Engineer: A loop phenylalanine stands out on this face of the target, the high potential iron-sulfur protein from Rhodanobacteraceae. The target sequence is: MRASAAGLPHLSPTDPAAQALGYVEDTAQVDQAKYPNHKPSQDCSNCNFYRGAAGAPWGPCQLFPGKDVNAKGWCSAHATRK

The binder is a nanobody, numbered sequentially rather than by an antibody scheme, and starts as: QLQLVESGGGLVQAGGSLRLSCTASGSTYFSGWFRQGPGKEREFVASIFDDSGRTYYVDSVKGRFTISRDNAKNTLYLQMNSLKSEDTAVYYCAASEKDDDGHILHWGKGTRVTVSS

Predicted complex (target, then binder):
């Protein structure tokens, strides 16, 4: 596999894995009624599973192999990094 | 280091069932199953969270696959019913440690499931 310098393909919110975990590209878009434990301060950039570079708008996530997620995004598996 | 060992893969006819197991060497927070089919990227299948017991599934397996966990055995299961040829893949167990700092998912080596028509 050859990854480009610009990173991996972007995870689409319509991808089956993204839908299963409620992924959105902007944490402000989370449906609070469906995900009542969501906090607006949570996004991929502060998630334990996120592996993107600080400041980069997109980066890898261990839950979505082969895809970059939006650093401002969120999913229901969000775990705040210690 | 968290160690994960999968078992239960094999060859099965379409419509059949298999149960995958994954034994962890310690307590986990996130546990899940991923799969990689021929010529495809590894993709999420199902997950379960330690505290809530809440489960998540991709739509393509809902109603056919069931994820569960036996906390006494530190073992994650995936019951796969009504198998289809599209389910053919190497299945990977993945988990994060409960008290992990700066942590990545740990992965098992995988167990192959082949569904023949």
């Amino acid at each position: 596999m050859r990854a480009s310098a610009a990173g991996l393909p972007h995870l689409s919110p319509t991808d089956p894995a993204a839908q299963a975990l409620g992924y959105v590209e902007d944490t402000a878009q989370v449906d609070q009624a469906k995900y009542p434990n969501h906090k607006p301060s949570q996004d991929c950039s502060n998630c334990n599973f996120y592996r993107g570079a600080a400041g980069a708008p997109w980066g890898p996530c261990q839950l979505f192999p082969g895809k970059d997620v939006n650093a401002k995004g969120w999913c229901s598996a969000h775990a705040t990094r210690k | 280091q968290l160690q994960l060992v999968e078992s239960g893969g094999g060859l099965v006819q379409a419509g059949g069932s298999l149960r995958l197991s994954c034994t962890a060497s310690g307590s986990t927070y996130f546990s899940g199953w991923f799969r990689q089919g021929p010529g495809k990227e590894r993709e999420f299948v199902a997950s379960i969270f330690d505290d809530s017991g809440r489960t998540y599934y991709v739509d393509s397996v809902k109603g056919r696959f069931t994820i569960s966990r036996d906390n006494a055995k530190n073992t994650l299961y995936l019951q796969m019913n009504s198998l289809k040829s599209e389910d053919t893949a190497v299945y990977y167990c993945a988990a994060s440690e409960k008290d992990d700092d700066g942590h990545i998912l740990h992965w098992g080596k995988g167990t192959r499931v082949t569904v023949s028509s």

Analyst: All structures and binding effects here come from computation, not measurement. That ring is target Phe49, and binder Leu105 rests on it. Binder Phe34, Arg42 and Val58 meet target Leu63, Pro65 and Pro16 respectively, while binder Phe44 covers the target's helical Ala17, Ala20 and Leu21. Each trial is compared with the parent sequence, the best design so far.

Engineer: Is the interaction likely to be reinforced by p.Phe49Asn/p.Asp100Phe?

Analyst: No, it is predicted to be undermined. The binder's own Phe49 lies against target Ala77, while binder Asp100 has no stable partner. The variant has no reliable pose. Lost nonpolar contact is a plausible cause, but neither swap is isolated.

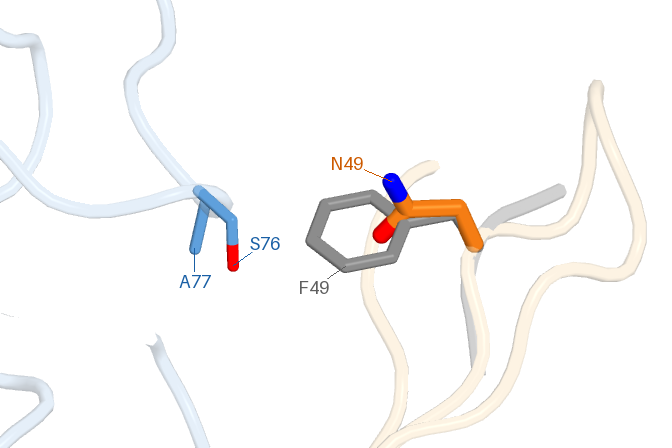
Binder p.Phe49Asn overlaid on the parent's pose, with the old side chain gray, the new orange, and target Ser76 and Ala77 blue. Only one of the repeated predictions is pictured each time, with dashes for its possible hydrogen bonds; some don't hold up in repeat predictions, and the text doesn't count them.

Engineer: Does p.His103Phe hurt binding?

Analyst: Yes, it hurts predicted binding. Binder His103 makes a backbone hydrogen bond to target Asn48, and the variant cannot be placed confidently. A wholly nonpolar ring may suit this polar spot poorly.

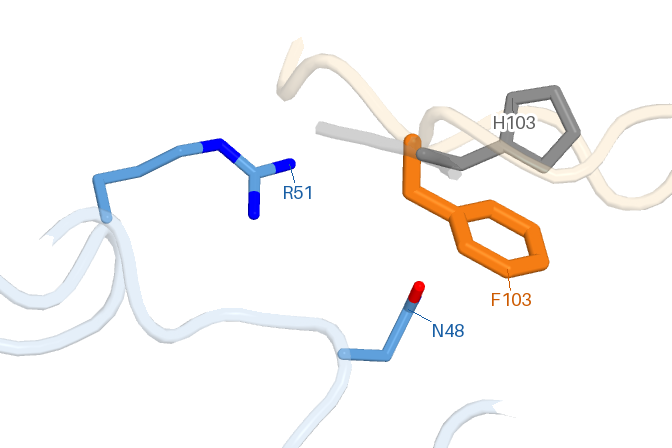
Binder p.His103Phe with target Asn48 and Arg51.

Engineer: Is p.Ser96Arg deleterious?

Analyst: Yes, deleterious as modelled. Binder Ser96 grazes target Phe49, and arginine leaves the pose uncertain. There may be no room for a long, charged side chain beside that ring.

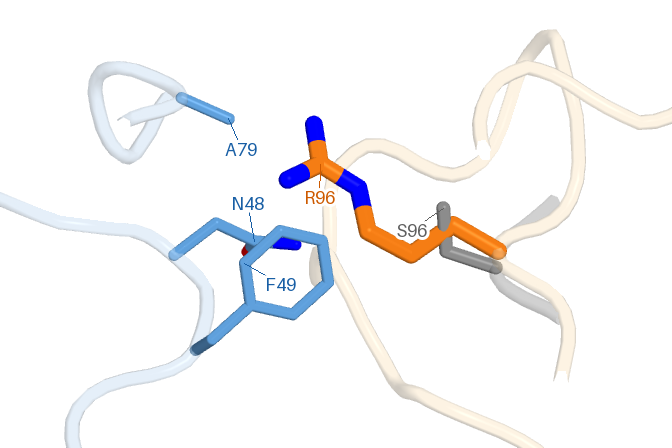
Binder p.Ser96Arg on the parent's pose, with target Asn48, Phe49 and Ala79.

Engineer: Is p.Tyr29Trp/p.Leu105Tyr worth pursuing?

Analyst: No, it is expected to bind worse. Binder Tyr29 has no consistent contact here, while Leu105 sits on target Phe49. Either larger side chain might crowd the interface, but there is no dependable pose to tell which.

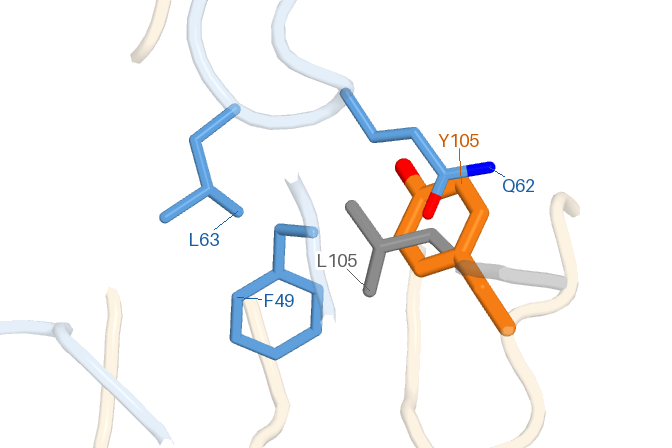
Binder p.Leu105Tyr on the parent's pose, with target Phe49, Gln62 and Leu63.

Engineer: Should I prioritize p.Ser96Ala/p.Gly102Asp?

Analyst: Yes, predicted binding rises, and this becomes the parent sequence. Binder Ala96 nestles against target Phe49, which serine only grazes, and Asp102 brushes target Asn48, where glycine has no stable contact. A methyl plausibly suits the ring better than a hydroxyl, but the pose also moves, and neither swap can claim sole credit.

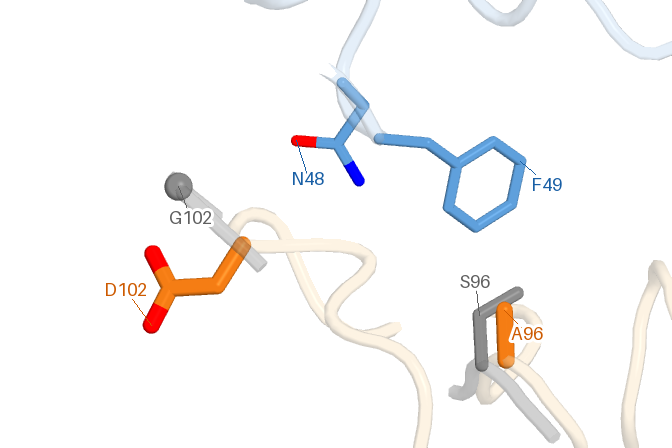
Binder p.Ser96Ala/p.Gly102Asp with target Asn48 and Phe49.

Engineer: Does p.Phe30Asp disrupt association?

Analyst: Yes, modelled association is severely disrupted. Binder Phe30 now spans target Phe49 and Leu63. Aspartate yields no trustworthy pose, probably because it brings a short, charged group to a hydrophobic patch.

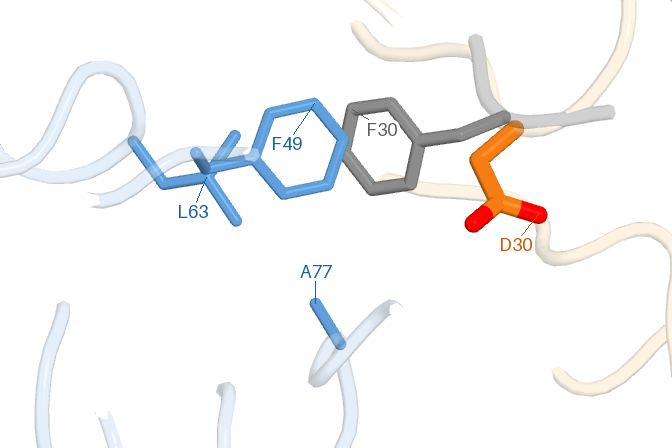
Binder p.Phe30Asp on the parent's pose, with target Phe49, Leu63 and Ala77.

Engineer: Is p.Phe30Met likely to reinforce the interaction?

Analyst: No, it is predicted to undermine it badly. The ring against target Phe49 and Leu63 is gone, and the pose is unresolved. Methionine is nonpolar too, so shape appears to matter as well.

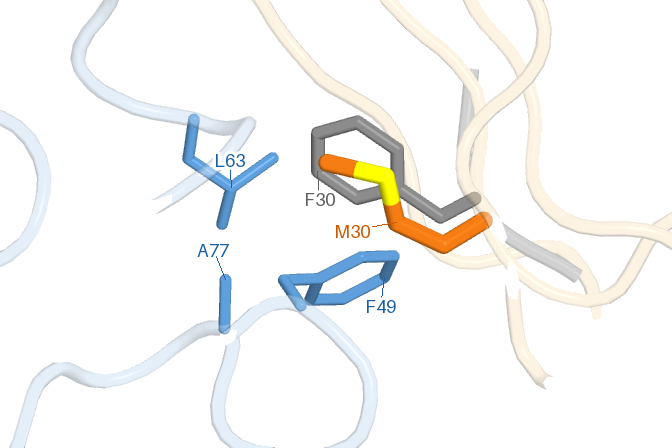
Binder p.Phe30Met with target Phe49, Leu63 and Ala77.

Engineer: Does p.Leu105Phe hurt binding?

Analyst: Yes, computed binding suffers greatly. Binder Leu105 contacts target Phe49 and Gln62, with a backbone hydrogen bond to the latter. Phenylalanine gives no reliable placement, perhaps because its rigid bulk keeps the backbone from approaching.

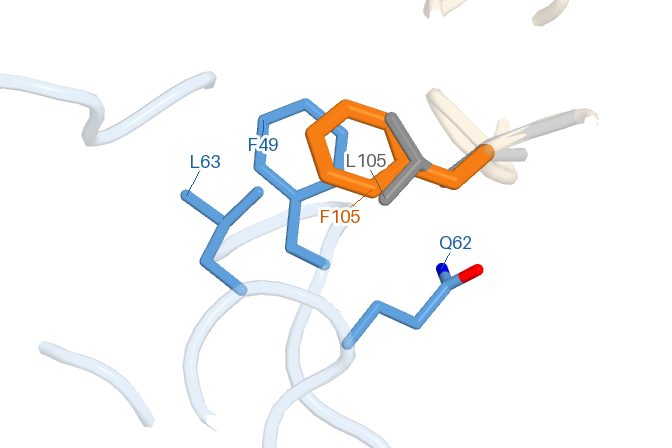
Binder p.Leu105Phe on the parent's pose, with target Phe49, Gln62 and Leu63.

Engineer: Is p.Tyr29Ser/p.His103Gly deleterious?

Analyst: Yes, it is predicted to be deleterious. Binder Tyr29 leans on target Phe49, a contact serine loses. Binder Gly103 trades histidine's packing against target Asn48 for backbone hydrogen bonds to target Arg51 and Gln62, and the binder repositions. The lost ring may outweigh those bonds.

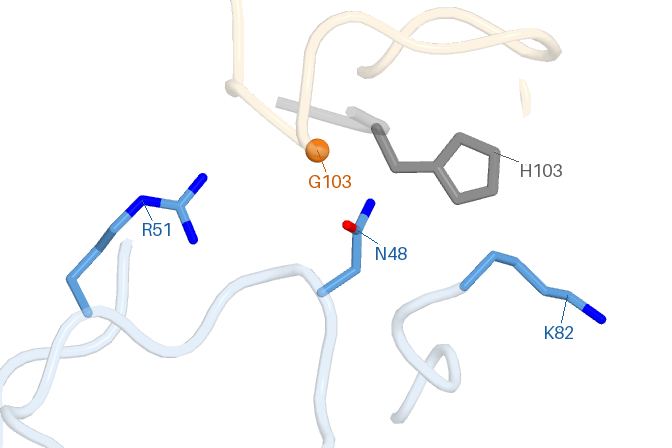
Binder p.His103Gly with target Asn48, Arg51 and Lys82.

Engineer: Is p.Asp101Leu/p.Asp102Thr worth pursuing?

Analyst: No, modelled binding is worse. Both binder aspartates skim target Asn48, and Asp101 also reaches target Lys82. Leucine finds no steady partner and threonine just touches target Arg51, although binder Arg42 gains contact with target Pro65. Removing negative charge near basic target residues may be the cost.

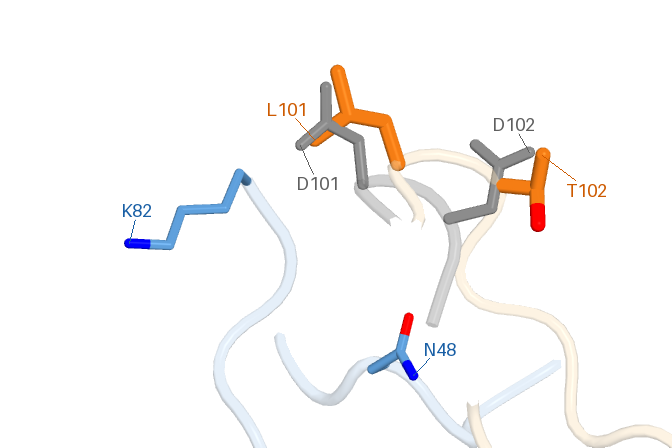
Binder p.Asp101Leu/p.Asp102Thr with target Asn48 and Lys82.

Engineer: Should I prioritize p.Phe30Val?

Analyst: No, expected binding falls sharply. No convincing pose emerges, and valine is probably too short to bridge target Phe49 and Leu63 as phenylalanine does.

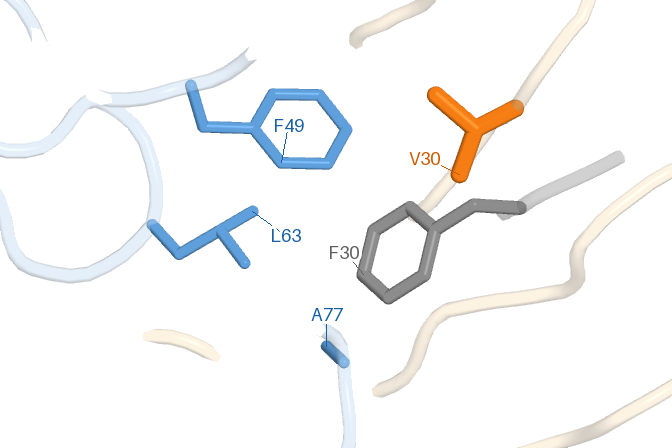
Binder p.Phe30Val with target Phe49, Leu63 and Ala77.

Engineer: Does p.Tyr29Pro/p.Asp102Asn disrupt association?

Analyst: Yes, severe disruption is predicted. Proline removes the aromatic ring resting on target Phe49 and may bend the binder's loop, while asparagine removes a charge beside target Asn48. The pose is uncertain, and their effects cannot be separated.

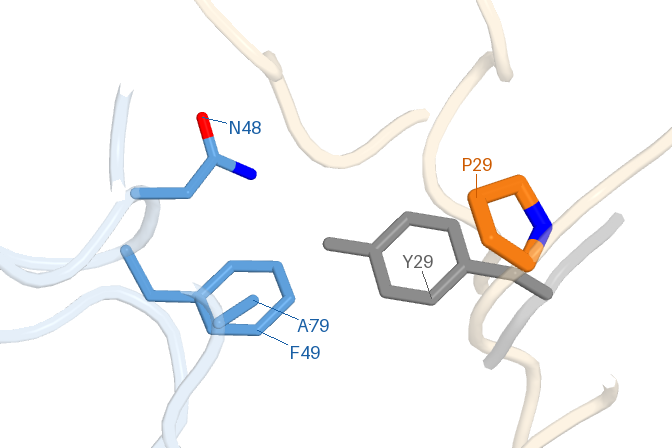
Binder p.Tyr29Pro with target Asn48, Phe49 and Ala79.

Engineer: Is the interaction likely to be reinforced by p.Phe49Tyr/p.Tyr56Phe?

Analyst: No, the modelled interaction is greatly undermined. Binder Phe49 meets target Ala77, and binder Tyr56 lies against target Leu21 and Ser76. One ring gains a hydroxyl and the other loses one. With no dependable pose, the contacts don't explain so large a drop.

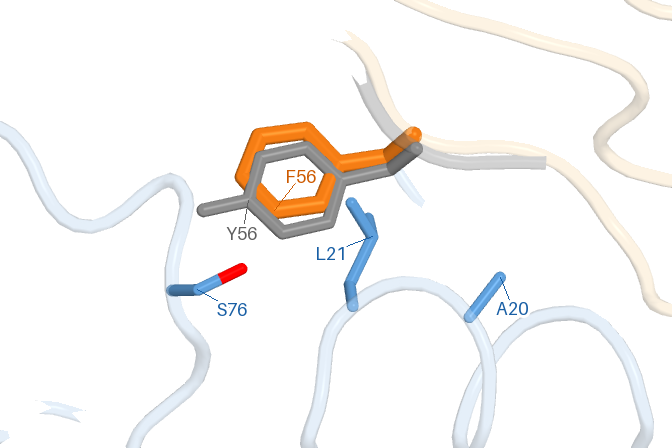
Binder p.Tyr56Phe with target Ala20, Leu21 and Ser76.

Engineer: Does p.Ile104Arg hurt binding?

Analyst: No, it helps predicted binding and joins the parent sequence. Isoleucine and arginine both only brush target Arg51 and Gln62, so the contacts leave the gain unexplained.

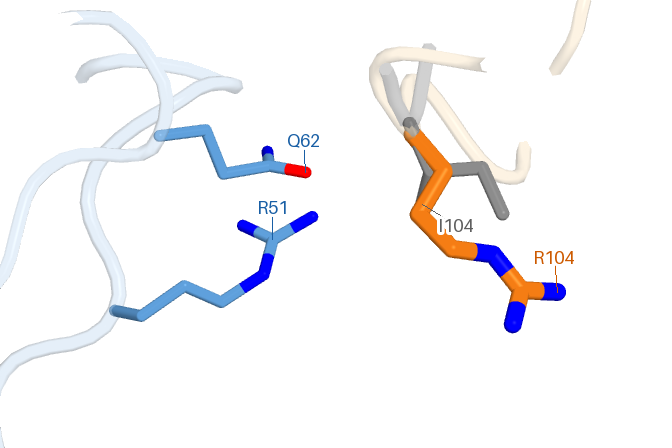
Binder p.Ile104Arg with target Arg51 and Gln62.

Engineer: Is p.His103Gly alone deleterious?

Analyst: No, it is computed to be advantageous, and it is carried forward. Histidine touches and hydrogen-bonds to target Asn48, whereas glycine makes backbone hydrogen bonds to target Arg51 and Gln62, perhaps through its added flexibility. That points to p.Tyr29Ser as the liability in the earlier paired trial, though the parent sequence differs.

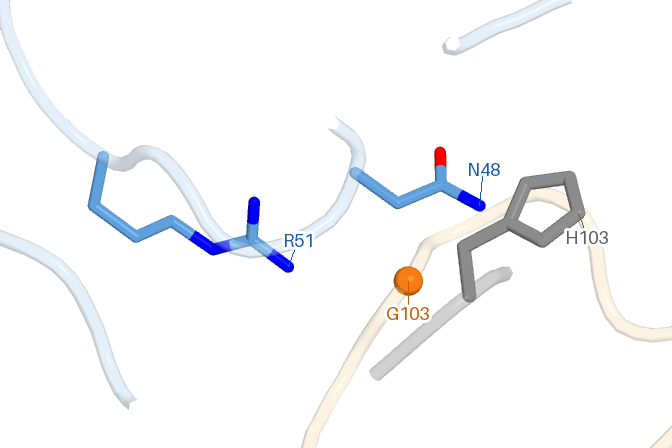
Binder p.His103Gly with target Asn48 and Arg51.

Engineer: Is p.Tyr29Thr/p.Asp101Gln worth pursuing?

Analyst: No, it is expected to bind far worse. Threonine loses tyrosine's hold on target Phe49 and Ala79. Glutamine keeps aspartate's faint contact with target Lys82, but not Asn48. The pose changes and binder Gly103 loses its bond to target Gln62, suggesting that the damage spreads.

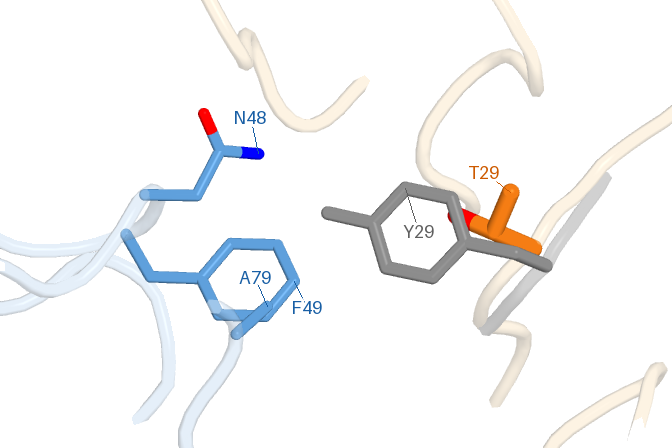
Binder p.Tyr29Thr with target Asn48, Phe49 and Ala79.

Engineer: Should I prioritize p.Leu105Ile?

Analyst: No, predicted binding falls. Isoleucine keeps leucine's backbone bond to target Gln62 and its packing against Gln62 and Leu63, and even adds target Phe49. The contacts don't account for the loss, though branching nearer the backbone might cause strain.

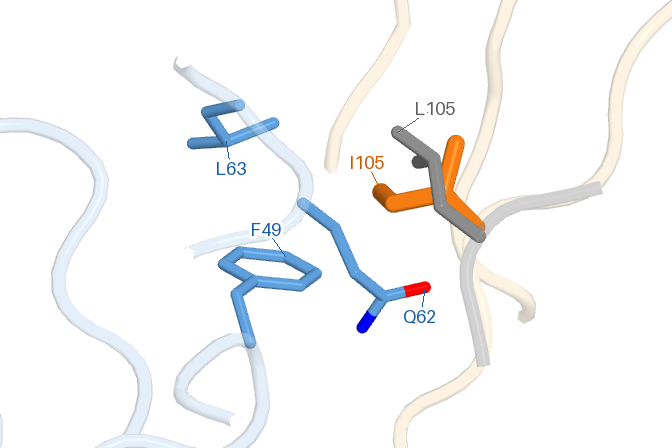
Binder p.Leu105Ile with target Phe49, Gln62 and Leu63.

Engineer: Does p.Tyr29Met disrupt association?

Analyst: Yes, computed association is disrupted. Tyrosine covers target Phe49 and Ala79, while methionine merely grazes Ala79. A flexible chain seems a poor substitute for the flat ring.

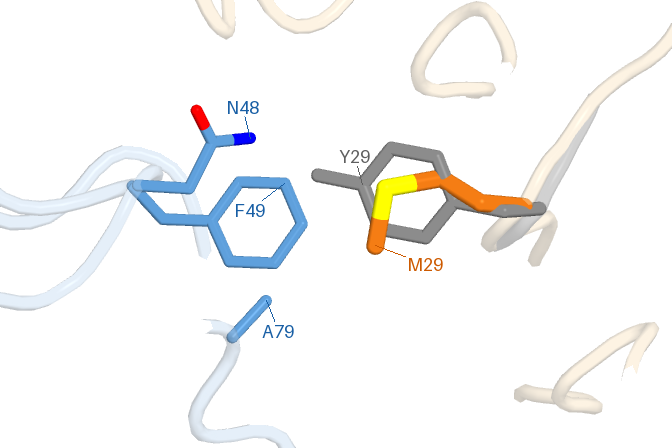
Binder p.Tyr29Met with target Asn48, Phe49 and Ala79.

Engineer: Is p.Arg54Tyr likely to reinforce the interaction?

Analyst: No, it is predicted to undermine it. Tyrosine loses arginine's light touch on target Asn37. Elsewhere, backbone bonds from binder Asp102 to target Arg51 and from binder Gly103 to target Gln62 disappear, while Gly103 gains one to target Asn48. The cost may therefore be indirect.

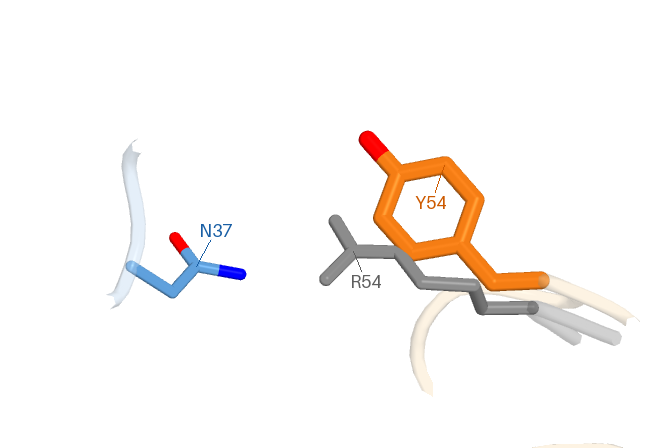
Binder p.Arg54Tyr with target Asn37.

Engineer: Which design ranks best overall?

Analyst: The one carrying p.Ser96Ala/p.Gly102Asp/p.His103Gly/p.Ile104Arg. Its predicted binding is far better than the start's, with moderate confidence in the interface. Its sequence is: QLQLVESGGGLVQAGGSLRLSCTASGSTYFSGWFRQGPGKEREFVASIFDDSGRTYYVDSVKGRFTISRDNAKNTLYLQMNSLKSEDTAVYYCAAAEKDDDDGRLHWGKGTRVTVSS

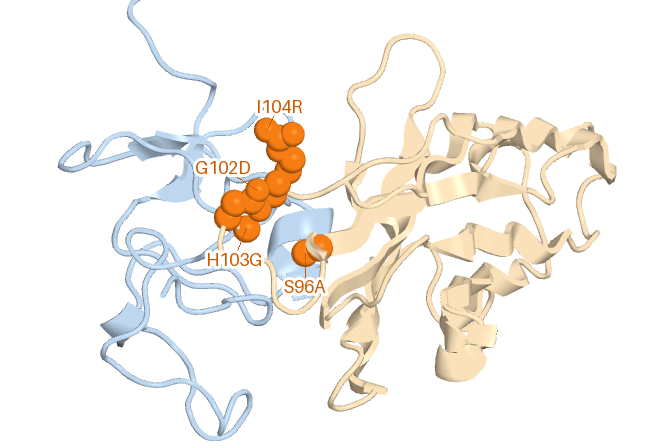
The whole final complex, with the target pale blue, the binder pale orange and side chains that differ from the start as orange spheres.

Engineer: What does this target want from a binder?

Analyst: The predictions favor closely fitted nonpolar contact around target Phe49 and Leu63, supplied by the binder's aromatic Tyr29, Phe30 and Phe34, small Ala96 and aliphatic Leu105. Beside that patch, they favor backbone hydrogen bonds from binder Asp102, Gly103 and Leu105 to the target's Arg51 and Gln62 pair. Binder Arg104 is preferred too, for unclear reasons.

Binder Phe44, Tyr56 and Val58 cover the target's helical residues, while binder Arg42 and Phe49 meet target Pro65 and Ala77, though no single swap tests these positions.

On the binder, the predictions argue against giving up the rings at 29 and 30, putting arginine at 96, replacing Arg54, or removing the aspartates at 101 and 102 together. Hydrophobicity alone appears insufficient, since even isoleucine at 105 lowers expected binding.